Mutating a minibinder against a Sanguibacter DUF7882 protein

The target was a DUF7882 domain-containing protein from Sanguibacter.

Target sequence: MGTLKYGDDSYAVADKDLAGLQLATVEAFQHRQGFFVELQGLQNTVTLSFSPGVPITFRIDTSDPIHSGADVVAGWVRQAGKGGTVEIPI

Starting binder: MENAIRALGYALHDAFNKEDEETKREEADALISVLLALPGDGSEEARREIYDRFAEMARRGESPEDAERVAFELIREYRARN

Predicted complex (target, then binder):
């Protein structure tokens, strides 16, 4: 289990999801595309606006598997690249 | 960044082992764009080279671990070209 830091807030996120999200963010920010990340908890949902210049840190713990399927990662890359929403169950 | 590159190599391996060619190409296209965003090289020649490399690895039945290693090698290679 790793940590997503967004500004002053921290969220517990699986290492594999942090890795995939980092990849989607790299590609989107390469062409200055902002997008949304929706962290879907059992009781609530948090929506984060990812844009160049926002302080975002991916702390991958490496205690868990970091691999996701191509369908998940490619889907997130496409959503991020078009300014859509990356949905992550937590 | 090492963990993300490892995850990228794994995802590329997964994409190229899909049976449906349309699915393989769509997923590979998105993932190769990420691979090229890291060194900052977006040329069509580089994209073709990467596609052919991972397609060959899939044809040979090479492991996900090999795909992870190749992702690192390619990123390093393209950075050196710049």
């Amino acid at each position: 289990m790793g940590t997503l830091k967004y500004g002053d807030d921290s969220y517990a996120v699986a290492d594999k999801d942090l890795a995939g999200l980092q990849l989607a963010t790299v590609e989107a920010f390469q062409h200055r595309q902002g997008f949304f990340v929706e962290l879907q908890g059992l009781q609530n949902t948090v929506t984060l606006s990812f844009s160049p210049g926002v302080p975002i840190t991916f702390r991958i713990d490496t205690s868990d598997p970091i691999h996701s399927g191509a369908d998940v990662v490619a889907g997130w890359v496409r959503q991020a690249g078009k300014g859509g929403t990356v949905e992550i169950p937590i | 960044m090492e963990n993300a590159i490892r995850a990228l190599g794994y995802a590329l391996h997964d994409a190229f082992n899909k049976e449906d060619e349309e699915t393989k190409r769509e997923e590979a296209d998105a993932l190769i764009s990420v691979l090229l965003a890291l060194p900052g090289d977006g040329s069509e020649e580089a994209r073709r080279e990467i596609y052919d490399r991972f397609a060959e690895m899939a044809r040979r039945g090479e492991s996900p671990e090999d795909a992870e290693r190749v992702a690192f090698e390619l990123i390093r290679e393209y950075r050196a070209r710049n």

Every structure and every verdict on binding here came from computation, not measurement.

The first mutant combined Arg6→Lys and Ser33→Arg, and was predicted to bind much more weakly than the starting design, the initial baseline. Arg33 turned serine's packing against the target's Glu27 into a salt bridge, but Lys6 only grazed the target's Ile66, where arginine had packed. Contacts with the target's Gln22, Ser68 and Val77 also disappeared. The new charge pair did not rescue the combination.

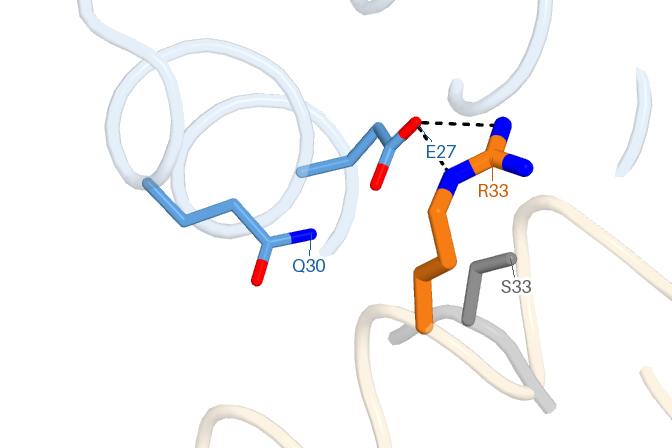
Binder Ser33→Arg beside target Glu27 and Gln30, with the old side chain gray, the new one orange and target residues blue. These views use one predicted model apiece and draw its polar contacts as dashes; only those that persist from model to model count as bonds in the text.

Leu31→Ile, in the binder's second helix, was predicted to diminish binding sharply. Leucine had rested on the target's Val73 and Ala74, and the mutant had no reliable docking arrangement. Isoleucine is similarly hydrophobic but branches nearer the backbone, so shape probably mattered here.

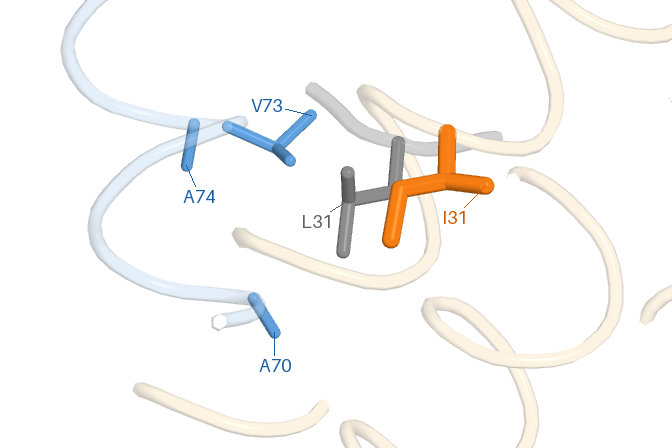
Binder Leu31→Ile with target Ala70, Val73 and Ala74.

With Asp14→Met and Glu68→Lys, the binder was predicted to bind far worse. Asp14 had hydrogen-bonded to the backbone of the target's Ala70, and Glu68, in the fourth helix, to the target's His67. Neither replacement could readily accept such a bond, a plausible reason why no convincing complex emerged, though their effects could not be separated.

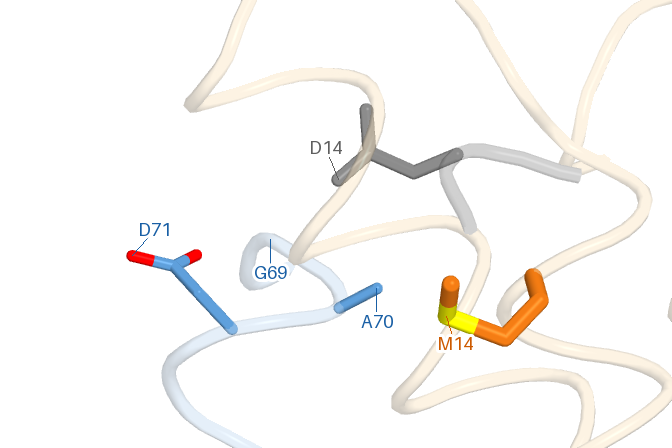
Binder Asp14→Met, overlaid on the baseline pose, near target Gly69, Ala70 and Asp71.

Leu8→Tyr, in the first helix, was predicted to bind much more weakly. Tyrosine packed against the target's Leu23 just as leucine had, so the contacts did not explain the loss. A large, rigid ring may have suited this aliphatic partner less well.

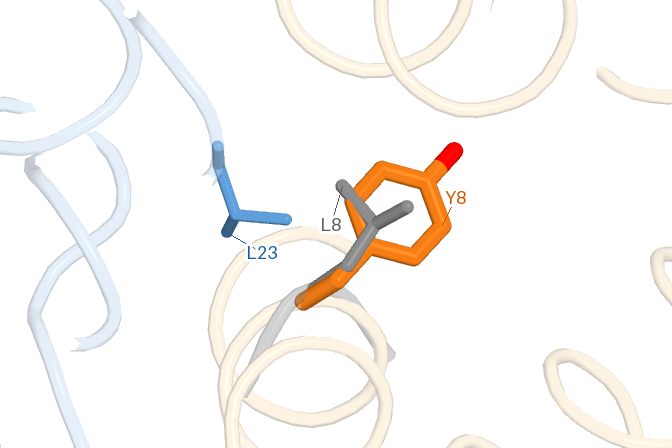
Binder Leu8→Tyr beside target Leu23.

Ser33→Asn was predicted to diminish binding greatly. Asparagine merely brushed the target's Glu27 and Gln30. Although contacts appeared with the target's Ala19 and Arg78, the binder's Asp14 lost its hydrogen bond and its Tyr10 left the target's Ser68. Enlarging the serine may have shifted the whole binder.

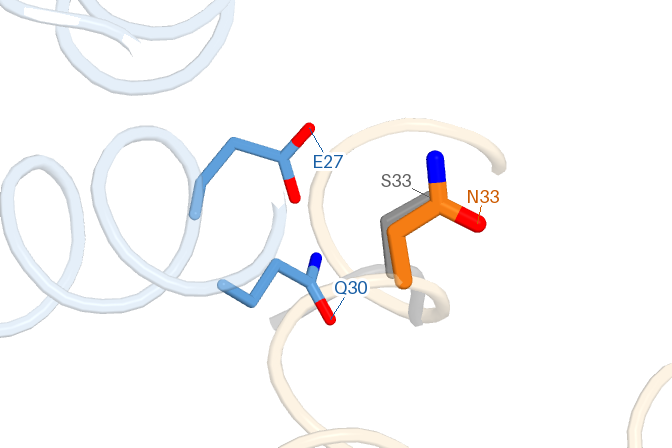
Binder Ser33→Asn with target Glu27 and Gln30.

The Leu8→Lys mutant was predicted to bind far worse and could not be placed with confidence. It put a charge where leucine had met the target's Leu23, and burying a charge against hydrocarbon is generally costly.

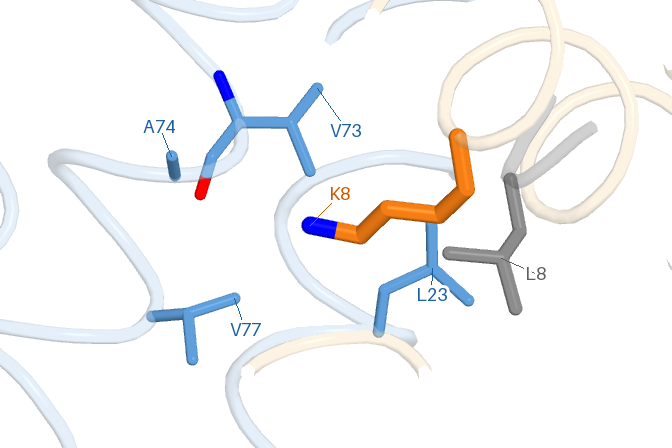
Binder Leu8→Lys, overlaid on the baseline pose, among target Leu23, Val73, Ala74 and Val77.

Together, Asn3→Glu and Val34→Pro were predicted to diminish binding severely. Asn3 had touched the target's Ile60, while Val34 had nestled among its Leu23, Glu27 and Val77. The mutant's placement was uncertain. Proline could have distorted the second helix, or glutamate could have been unwelcome beside isoleucine.

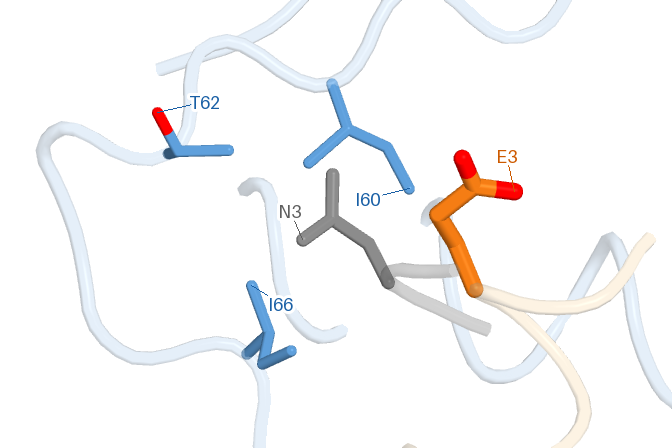
Binder Asn3→Glu, overlaid on the baseline pose, near target Ile60, Thr62 and Ile66.

A mutant carrying Tyr10→Glu and Glu26→Arg was predicted to bind much more weakly. Glu10 hydrogen-bonded to the target's His67 but gave up the ring's packing on His67 and Ser68. Binder position 26, previously without a steady partner, now pressed a positive charge against the target's Arg78. Lost packing, repulsion or both could have been responsible.

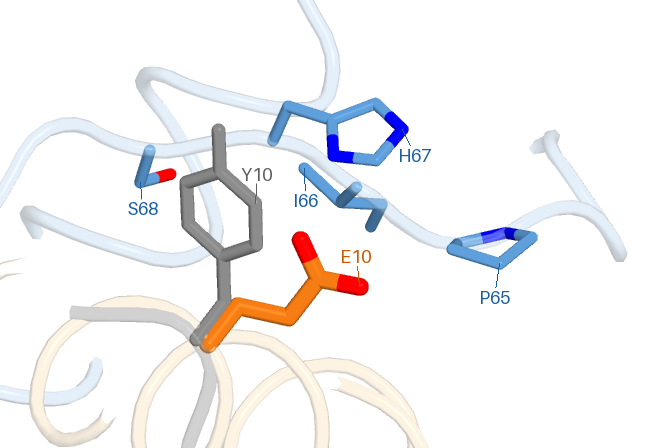
Binder Tyr10→Glu beside target Pro65, Ile66, His67 and Ser68.

Leu8→Phe was predicted to bind far worse. Leucine's contact with the target's Leu23 gave way to an unreliable pose. Alongside the tyrosine and lysine results, this suggested that the position needed a compact aliphatic shape as well as hydrophobicity.

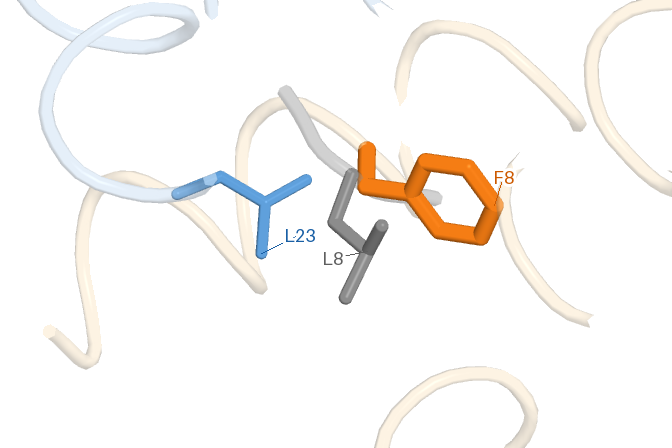
Binder Leu8→Phe beside target Leu23.

Pairing Glu26→Leu with Val34→Asn was predicted to diminish binding steeply, and yielded no dependable complex. Glu26 had made no lasting contact, so the likelier cause was a polar amide replacing valine against the target's Leu23 and Val77, although neither mutation was tested alone.

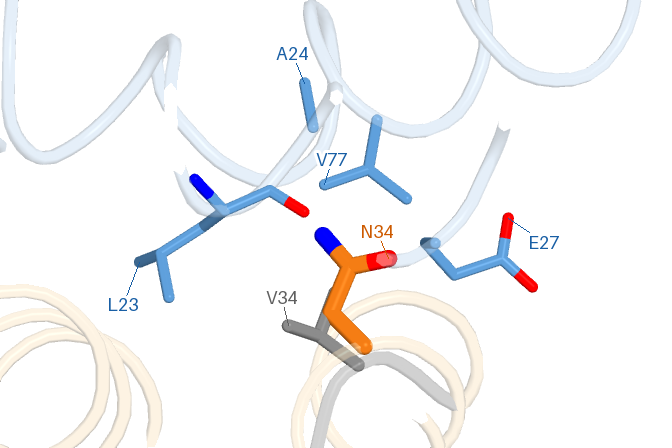
Binder Val34→Asn, overlaid on the baseline pose, among target Leu23, Ala24, Glu27 and Val77.

Arg6→Tyr with Glu68→Asn was predicted to bind much more weakly. The original residues had engaged neighbors on a target loop, Arg6 packing on Ile66 and Glu68 hydrogen-bonding to His67. With a stiff ring and a shorter, neutral side chain in their places, the docking became uncertain, perhaps because that loop was poorly held.

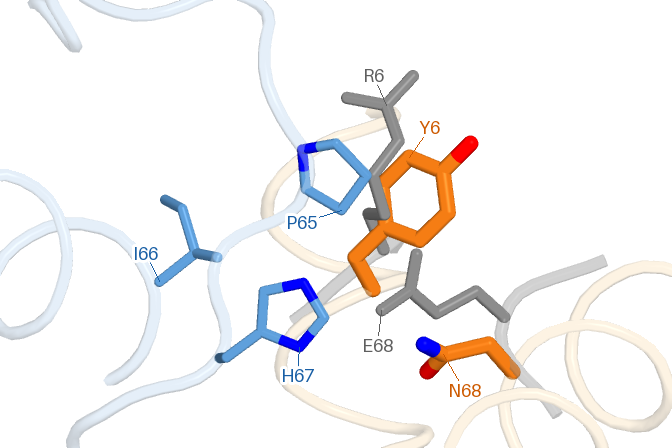
Binder Arg6→Tyr and Glu68→Asn near target Pro65, Ile66 and His67.

Lys18→His, in a binder loop, was predicted to bind worse. Lysine had only skimmed the target's Ala70 and Asp71, and histidine kept no steady contact. Removing a positive charge near Asp71 may have cost some attraction.

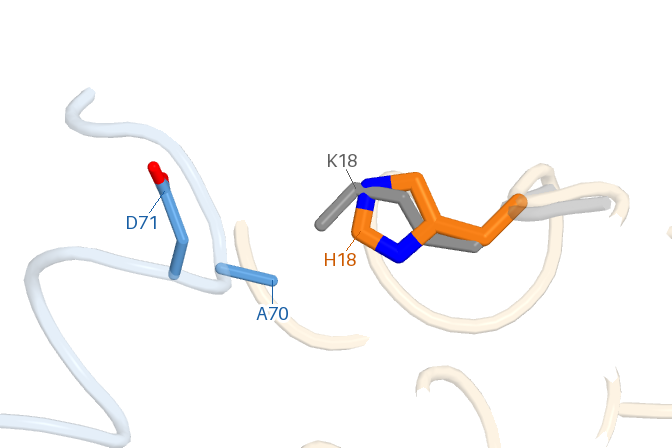
Binder Lys18→His near target Ala70 and Asp71.

The combination of Arg6→Pro and Leu38→Met was predicted to diminish binding. Pro6 lay on the target's Pro65 and His67 instead of Ile66, while Met38 gave up leucine's packing on the target's Val26 and scarcely reached Leu23. The binder's N-terminal end rearranged, gaining a backbone hydrogen bond to Ile66 but leaving Ile60. The gains apparently did not offset the losses.

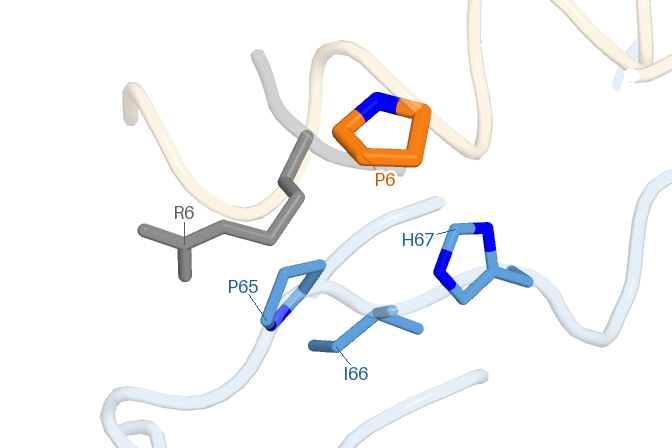
Binder Arg6→Pro beside target Pro65, Ile66 and His67.

Ala7→Gly with Pro39→Leu was predicted to bind more tightly, and both mutations entered the baseline. Ala7 had lightly touched the target's Ala19, Leu23, Ile66 and His67, whereas glycine grazed only Ile66. Binder position 39 had no steady partner before or after, and the binder's Asn3 and Ala4 left the target's Ile60 and Gln22. These contacts offered no clear explanation. Glycine may have let the first helix settle differently, or removing proline may have steadied the second.

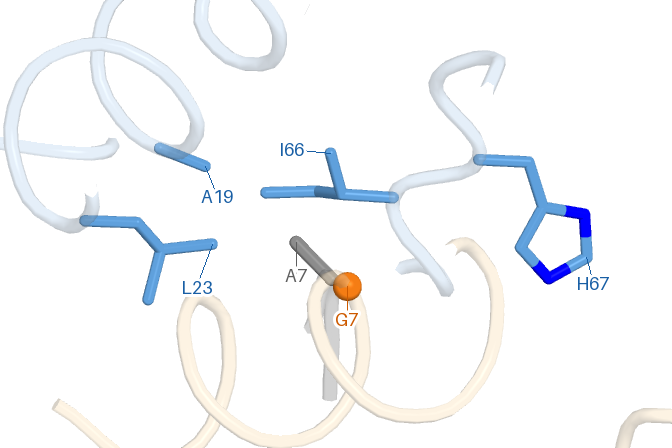
Binder Ala7→Gly near target Ala19, Leu23, Ile66 and His67.

Asn3→Ala was predicted to boost binding further and was also carried forward. In the updated baseline, asparagine had hydrogen-bonded to the backbone of the target's Thr62 and packed on Ile66. Alanine packed on the target's Ile60 instead, and the binder's Arg6 now hydrogen-bonded to the backbone at Thr62 and Asp64. Binder Ala4 regained Gln22, although Leu31 left Ala74 and Glu68 lost its bond to His67. The smaller residue probably opened the loop to arginine, a good donor for backbone carbonyls.

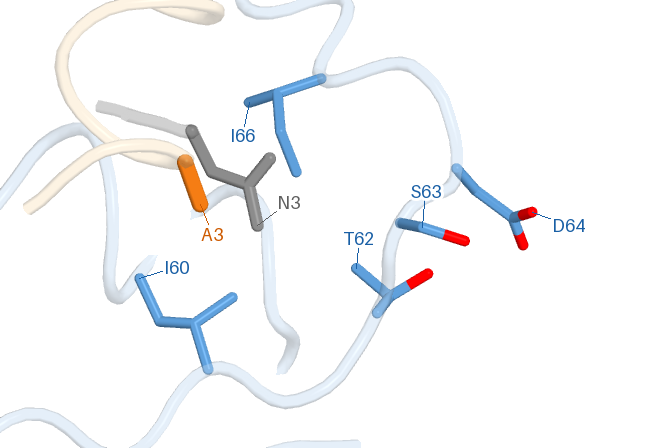
Binder Asn3→Ala among target Ile60, Thr62, Ser63, Asp64 and Ile66.

Binder Glu27→Arg was predicted to bind worse than this new baseline. Arginine preserved the packing on the target's Ala70, Asp71 and Ala74 and added a salt bridge to Asp71, while the binder's Lys18 and Glu26 formed bridges of their own. However, it sat near the target's Arg78, and the binder lost its Arg6 bond to Thr62 and its Ala30 contact with Val77. Repulsion and those losses may have outweighed the added pairs.

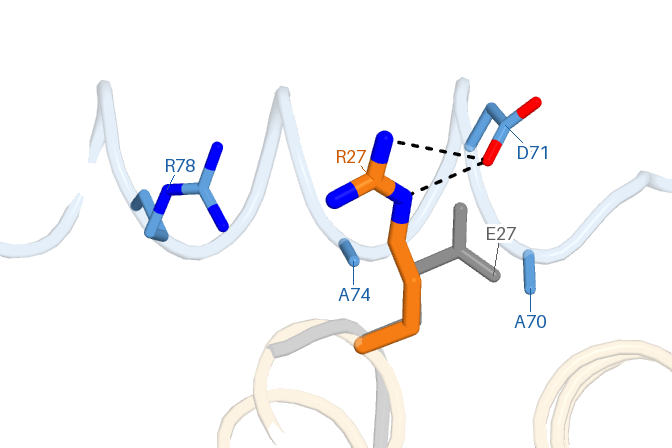
Binder Glu27→Arg with target Ala70, Asp71, Ala74 and Arg78.

Lys18→Leu was predicted to bind much more weakly. Leucine lost the faint contact with the target's Ala70 and Asp71. Despite some new packing elsewhere, the binder's Arg6 lost its backbone bonds and Tyr10 left the target's Ser68. As with histidine, the missing charge may have mattered more than lysine's light touch implied.

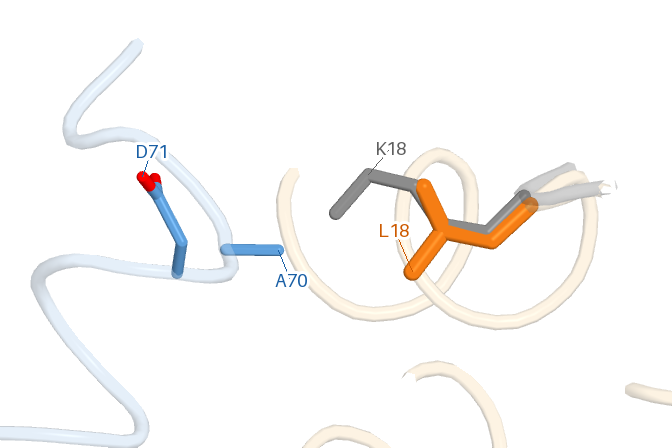
Binder Lys18→Leu near target Ala70 and Asp71.

Ala37→Pro was predicted to diminish binding. Proline kept the contact with the target's Gln30 and added Val26, but the binder's Arg6 traded its hydrogen bonds for packing on Ile66, and Ala30 left Val77. Proline may have bent the second helix enough to disturb distant contacts.

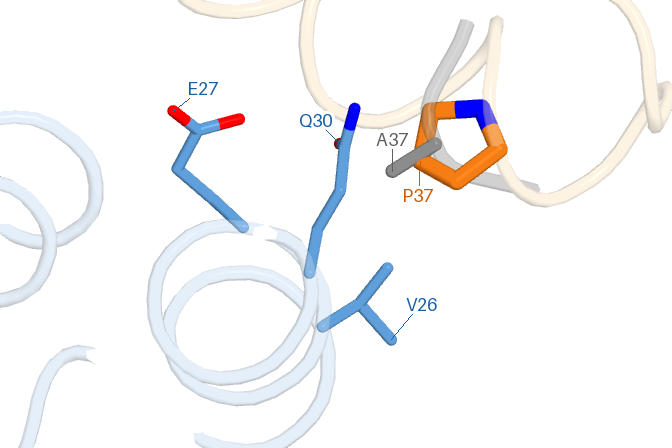
Binder Ala37→Pro with target Val26, Glu27 and Gln30.

The best design overall carried Asn3→Ala, Ala7→Gly and Pro39→Leu. It was predicted to bind far more tightly than the starting design, with a confidently modelled interface.

Final binder: MEAAIRGLGYALHDAFNKEDEETKREEADALISVLLALLGDGSEEARREIYDRFAEMARRGESPEDAERVAFELIREYRARN

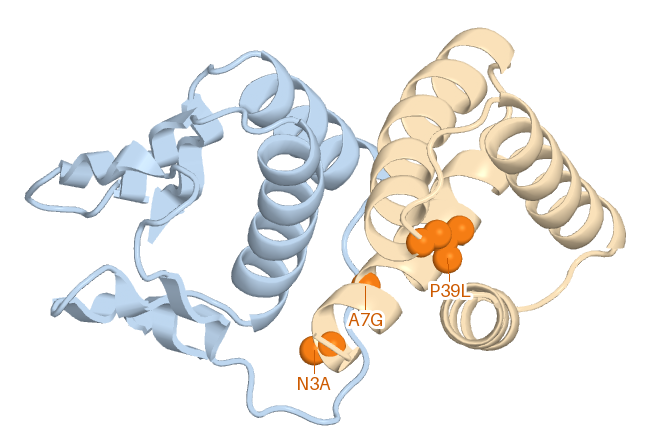
The final complex, with the target pale blue, the binder pale orange and side chains that differ from the start as orange spheres.

On this target, the predictions favored closely fitted aliphatic side chains against the helical surface around Leu23, Val26, Val73 and Val77. The binder's Leu8, Leu31, Val34 and Leu38 supplied them, with the firmest evidence for leucine at 8 and 31. Along the target loop from Ile60 to Ser68, they favored a small Ala3, with Arg6 bonding to the backbone and Tyr10 packing alongside. Gly7 and Leu39 were supported only as a pair. Near the target's Ala70 and Asp71, the preferred binder kept Asp14 as a hydrogen-bond acceptor, a positive Lys18 and an acidic Glu27, while Ser33 and Ala37 stayed small at the other edge.

The predictions argued against rings or a charge at position 8, isoleucine at 31 and proline at 37. More tentatively, they disfavored a polar residue or proline at 34 and positive charges beside the target's Arg78. Added salt bridges brought no predicted gain when the existing fit was disturbed.